Designing a minibinder against Gp37

An arginine sits on one strand of Gp37, a protein from Pseudomonadota, offering a binder a charged tip to pair with and a long stem to lean against. Around it lie other strands, loops and a short helix.

The target sequence: MTQPKTQTEQLLEAMRDRLQEAFGKMVMVELFPENPSGYRLNHTQGAILLAYGKSTFGGSEAGDSMFQARNIVIRLTLVFRQLNGKDGVVSYLDHIRGCLTGWFAPHCDQACRPVSEMFIGHQSGVWQYAQDFAVRATQLQIMGPESGPLLTQVRFEEDQ

The starting minibinder, 85 residues long: MEKYEKEAIELVKKILESEPEKQYELINEYVEKHKGNLEAFKVLKEVFEKKLEENPDKPLDPNTIILFIQMTVYDLEEEEKEENQ

A model of the two together, with the target as the first chain:
Amino acid sequence: MTQPKTQTEQLLEAMRDRLQEAFGKMVMVELFPENPSGYRLNHTQGAILLAYGKSTFGGSEAGDSMFQARNIVIRLTLVFRQLNGKDGVVSYLDHIRGCLTGWFAPHCDQACRPVSEMFIGHQSGVWQYAQDFAVRATQLQIMGPESGPLLTQVRFEEDQ
Amino acid sequence: MEKYEKEAIELVKKILESEPEKQYELINEYVEKHKGNLEAFKVLKEVFEKKLEENPDKPLDPNTIILFIQMTVYDLEEEEKEENQ
């Protein structure tokens, strides 16, 4: 019997799958290696490596104790053999941004949006960039005996 | 190995104490200073790996940097093998 996947696992896999579908075999798309010091690029053009970055949980401005917004940052580490041109990392930064911007990931109530892009470095013919994307999911508050009722829909601010 | 160790330890300490933009500046300075020097990058990799093992929260930007270092070491090792053919 397989264990059910967590929401964060589903997010990472959905984003990986969307990128892989968009780019086919032109670049490798995979999760960031658990042992990065052992990583080897197994593709002639490059790879997009996805990592869960961080979450911040909303102290709702409305003070709604029924739910918290979960703001999730996913880091894409781009490792490419070319800088410029159609197969280069600069072009792929644009392609990825176009692919993910506006996309609704599983369990998310806001479309994916870019956060930052940053040059990491270049050595021995490999160019590395970091590209961060944000999504927003609803995290249901874990209720104790004195907690209020559980809401089934997201409520962000005071809905007056 | 030891001739780069002190420099590598100081660099890794600065990287782990710095904001992401500064971390990338620091690593690129090391890359330029030691361009093509396999031993310098092997030492940096070992120091970085040891330091990350001591920090179980595994901050995102340092892991991105260790990936870059590893790819650098791998490429330089392949160049060295070709030269020894």

That arginine is R75, and the binder approaches it with helices 2 and 4. Each variant below is made from the best design so far, called the template. All structures and effects on binding are computed rather than measured, reflecting how a structure prediction model judges the interface.

Problem: Binder F68, on helix 4, lies against target residues I120 to Q123 and Q128. What does F68->Y do?

Solution: It is predicted to be harmless, with no real gain, so the template stays. Tyrosine keeps most of the packing and hydrogen bonds to the target's H122 backbone, suggesting that either ring fits.

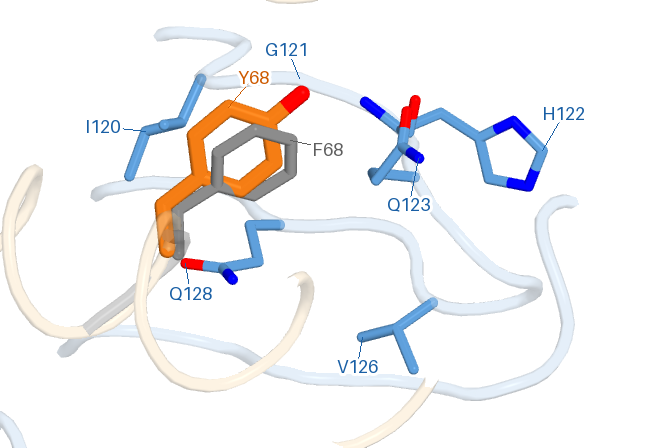
F68->Y near target I120 to Q123, with the old side chain gray, the new one orange and target residues blue. The close-ups each come from a single predicted structure, whose polar contacts are dashed; the text counts only contacts that most of the models share.

Problem: On helix 2, binder Y24 hydrogen bonds to target R75 and touches M118 and I120. How does Y24->K fare?

Solution: It probably ranks worse and is set aside. No reliable pose emerges, but lysine may lose the ring's packing while bringing positive charge near R75.

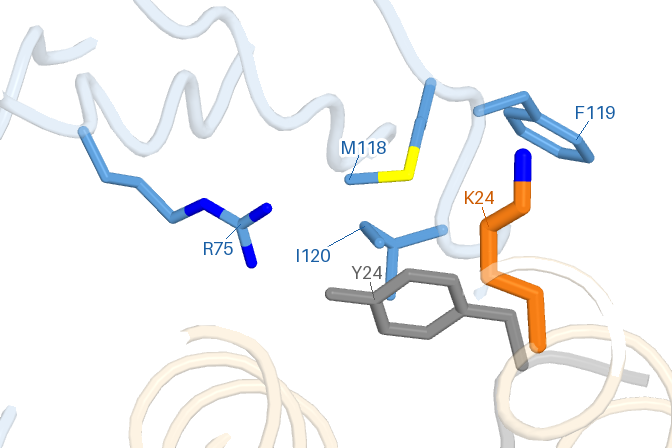
Y24->K beside target R75, M118 and I120.

Problem: Binder D61 forms a salt bridge with target R75, binder L67 meets target F32, P36, Y39 and L49, and binder Q70 contacts target S37 to Y39. What follows from D61->N/L67->V/Q70->I?

Solution: This helix 4 combination is predicted to diminish binding. Its placement is uncertain, and no single substitution can be blamed.

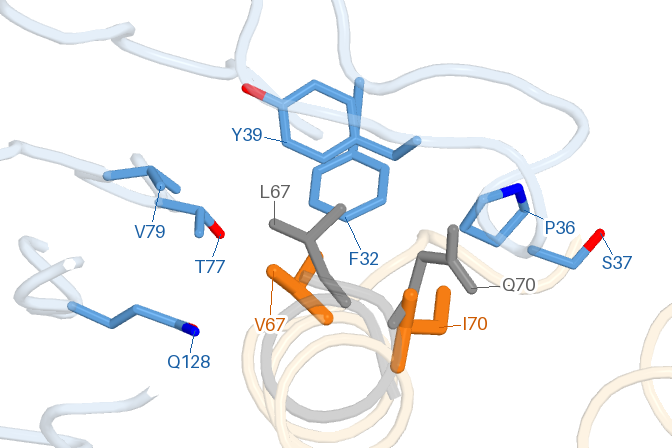
L67->V/Q70->I near target F32, P36, S37 and Y39.

Problem: Binder I66, also on helix 4, rests against P36 and S37 in the target's short helix. What about I66->F?

Solution: The variant ranks better and becomes the template. Phenylalanine touches the same residues, perhaps covering the proline ring more fully with its flat face.

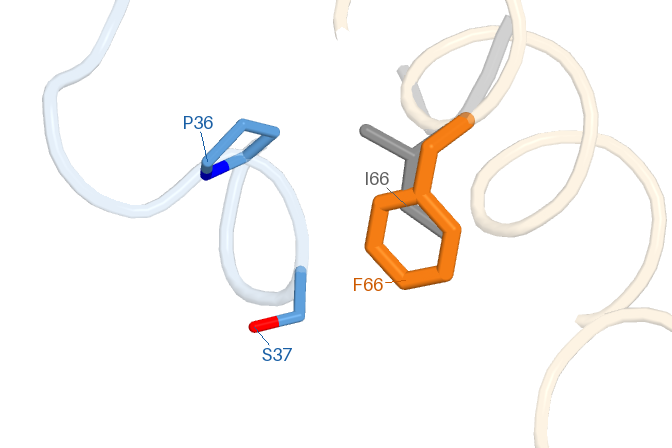
I66->F beside target P36 and S37.

Problem: Binder F68 still spans target I120 to Q123 and Q128. How does F68->N compare?

Solution: It is computed to be unfavorable. Asparagine touches I120 and hydrogen bonds to Q128 but gives up G121 to Q123. The new bond apparently cannot replace the ring's broad coverage.

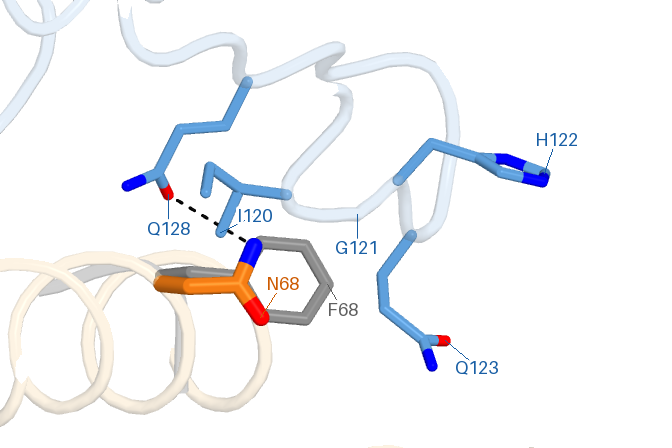
F68->N with target I120 to Q123 and Q128.

Problem: Binder Q70 now touches target P36 and S37, and hydrogen bonds to R40 and the backbones of P36 and Y39. What happens with Q70->T?

Solution: A much weaker binder is expected, with no dependable pose. Threonine may be too short for those bonds while still placing a polar hydroxyl in the interface.

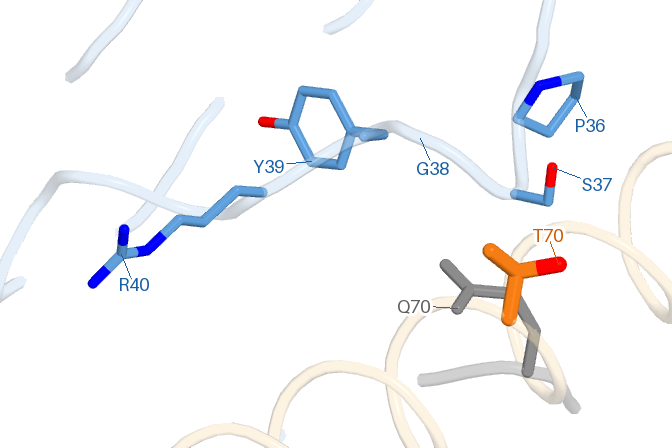
Q70->T alongside target P36 to R40.

Problem: Binder F68 presents an aromatic ring to target I120 to Q123 and Q128. What is the effect of F68->L?

Solution: Leucine is predicted to be harmful. It retains only G121, and binder F66 loses contact with target S37. Hydrophobic character alone seems insufficient here.

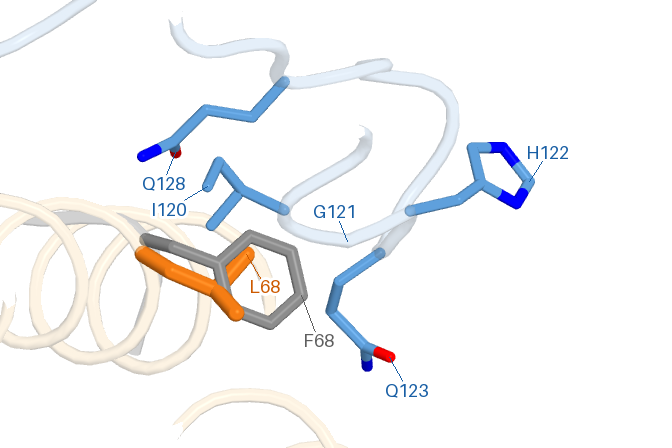
F68->L near target I120 to Q123 and Q128.

Problem: Binder T64, on helix 4, hydrogen bonds to target R75 and leans on I120. Where does T64->S rank?

Solution: It ranks worse. Serine bonds to target R75 and T77, but its I120 contact is gone, as is the bond from binder Y24 to R75. Threonine's methyl group likely helps seat this region.

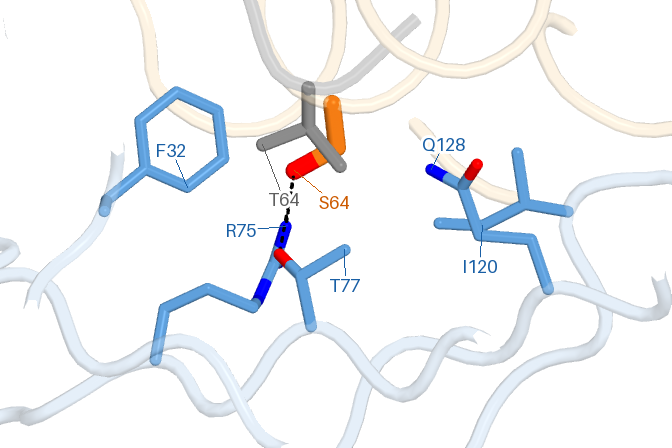
T64->S among target R75, T77, I120 and Q128.

Problem: Binder Q70 touches target P36 and S37 and makes polar links to P36, Y39 and R40. What does Q70->V bring?

Solution: It is predicted to boost binding and joins F66 in the template. Valine nestles against P36 and S37 without those links, while binder N63 gains contact with target F32 and the binder's T64 backbone bonds to target Q128. Valine has a methyl where threonine has a hydroxyl, so a short side chain here apparently needs to be nonpolar.

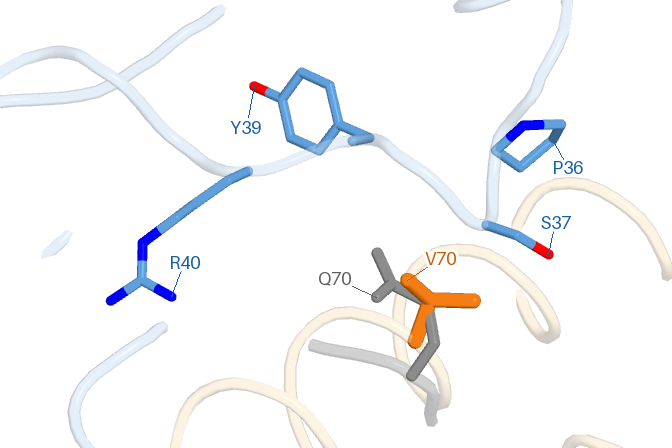
Q70->V beside target P36, S37, Y39 and R40.

Problem: Binder D61 pairs with target R75, binder L67 touches target F32 and Y39, and binder F68 covers target G121 to Q123 and Q128. How does D61->I/L67->S/F68->L do?

Solution: It ranks far worse and cannot be placed with confidence. Losing a salt bridge and reducing hydrophobic coverage could both contribute.

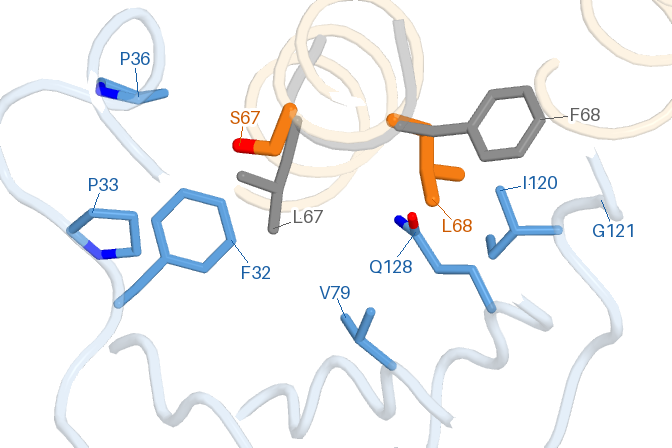
L67->S/F68->L overlaid on the earlier design's pose, near target F32, P36, I120 and G121.

Problem: Binder N28, on helix 2, only grazes target F119, I120 and G121. What comes of N28->Y?

Solution: The substitution is computed to be highly unfavorable. There is no trustworthy pose to explain why, though tyrosine may be too bulky so near the strand.

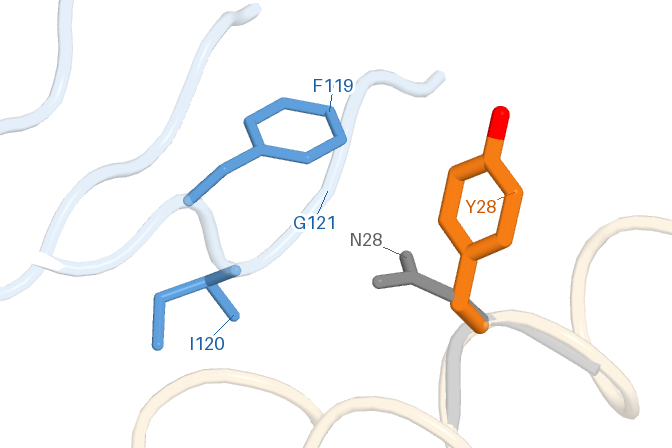
N28->Y overlaid on the earlier design's pose, beside target F119 to G121.

Problem: In the binder, I27 on helix 2 brushes target I120, E53 on helix 3 has no lasting target contact, and D75 on helix 4 touches target S124. What does I27->L/E53->D/D75->E change?

Solution: A stronger binder is expected, and all three substitutions enter the template. L27 and D53 remain peripheral, while E75 forms a salt bridge with target R81 and touches S124 and V126. Among other shifts, binder E79 bonds to target S124, and binder M71 trades target V79 for R40. Glutamate's longer reach is a plausible explanation, but no variant isolates it.

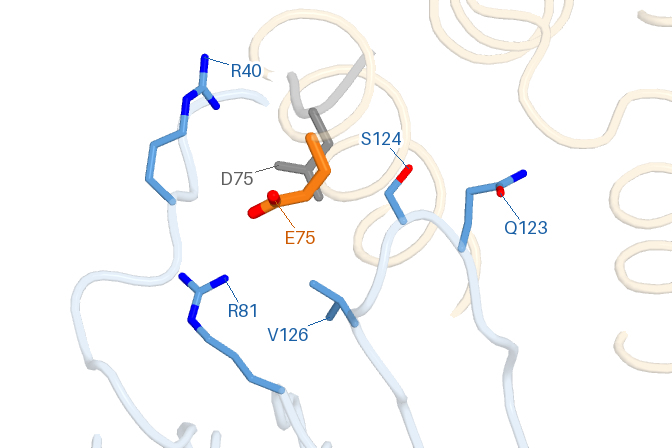
D75->E near target R81, S124 and V126.

Problem: Binder N28 now bonds to the target's I120 backbone, binder D61 pairs with target R75, and binder F68 covers target I120 to H122 and Q128. What about N28->K/D61->L/F68->N?

Solution: The set is predicted to diminish binding sharply, and its pose is unresolved. F68->N ranks worse alone in an earlier template, but each substitution's share here is unknown.

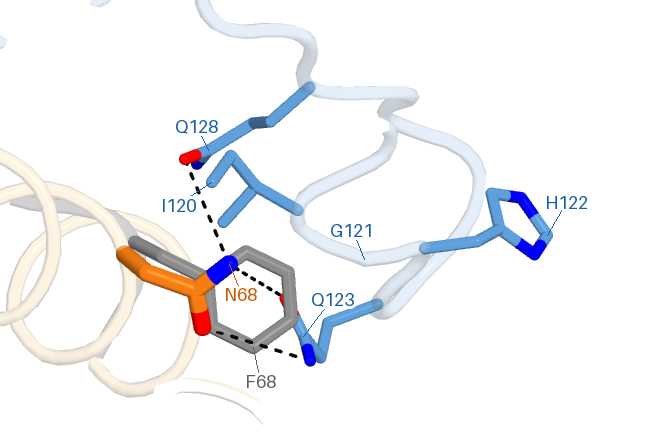
F68->N beside target I120 to Q123 and Q128.

Problem: With binder F68 lying across target I120 to H122 and Q128, how does F68->V fare?

Solution: Valine ranks far worse, with no clear binding arrangement. It is probably too short to cover this stretch of strand.

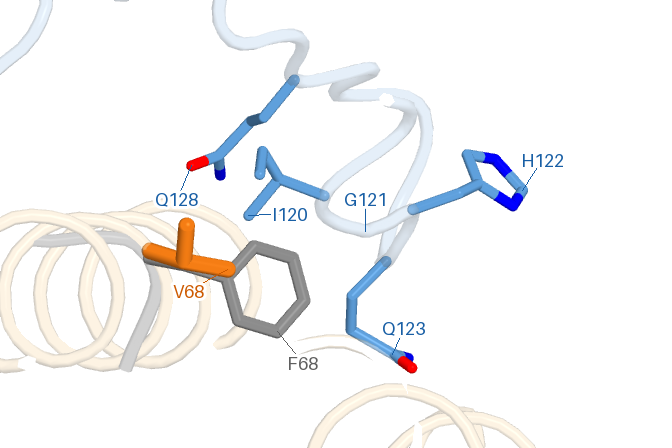
F68->V with target I120 to Q123 and Q128.

Problem: Binder L60 touches target G53 and R75, binder D61 pairs with that arginine, and binder F66 meets target P36 and S37. What results from L60->R/D61->I/F66->I?

Solution: Together they are predicted to be very harmful, leaving the pose in doubt. Adding positive charge and removing negative charge near R75 may compound the loss of the ring at binder position 66.

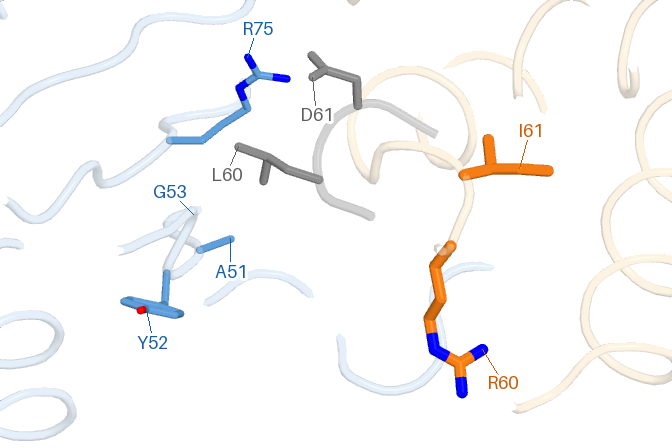
L60->R/D61->I overlaid on the earlier design's pose, near target G53 and R75.

Problem: Binder F68 contacts target I120 to H122 and Q128. What does F68->S do?

Solution: It is computed to be strongly unfavorable. Serine hydrogen bonds to Q128 but keeps none of the ring's packing, and binder M71 loses target R40. The missing surface is the likely cause.

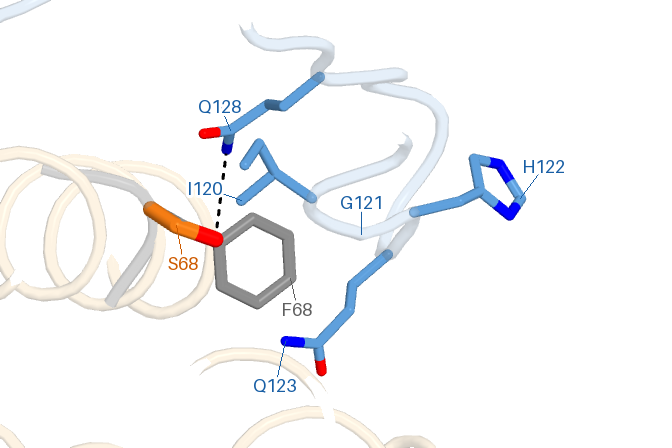
F68->S near target I120 to Q123 and Q128.

The best design carries I27->L/E53->D/I66->F/Q70->V/D75->E. It ranks far better than the start, and its interface is predicted with confidence.

Its sequence: MEKYEKEAIELVKKILESEPEKQYELLNEYVEKHKGNLEAFKVLKEVFEKKLDENPDKPLDPNTIFLFIVMTVYELEEEEKEENQ

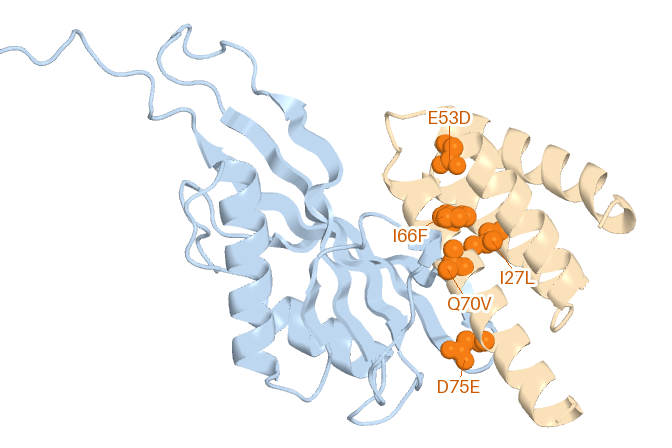
The final complex, with the target pale blue, the binder pale orange and side chains that differ from the start as orange spheres.

Against Gp37, the predictions favor an interface carried mainly by binder helix 4. Position 68 does best with an aromatic ring over the target's I120 strand. Beside target P36 and S37, the preference is for phenylalanine at binder position 66 and compact, nonpolar valine at 70. Target R75 is surrounded by binder Y24, L60, acidic D61 and T64, while hydrophobic binder L67 and M71 meet target Y39 and binder E75 reaches target R81. Support for binder positions 60, 61, 67 and 75 comes only from modelled contacts and combined substitutions, and 71 is never varied.

The predictions disfavor small or aliphatic residues at binder position 68, threonine at 70, serine at 64, bulky tyrosine at 28 and probably lysine at 24. Every combination that removes the acid facing target R75 also ranks worse.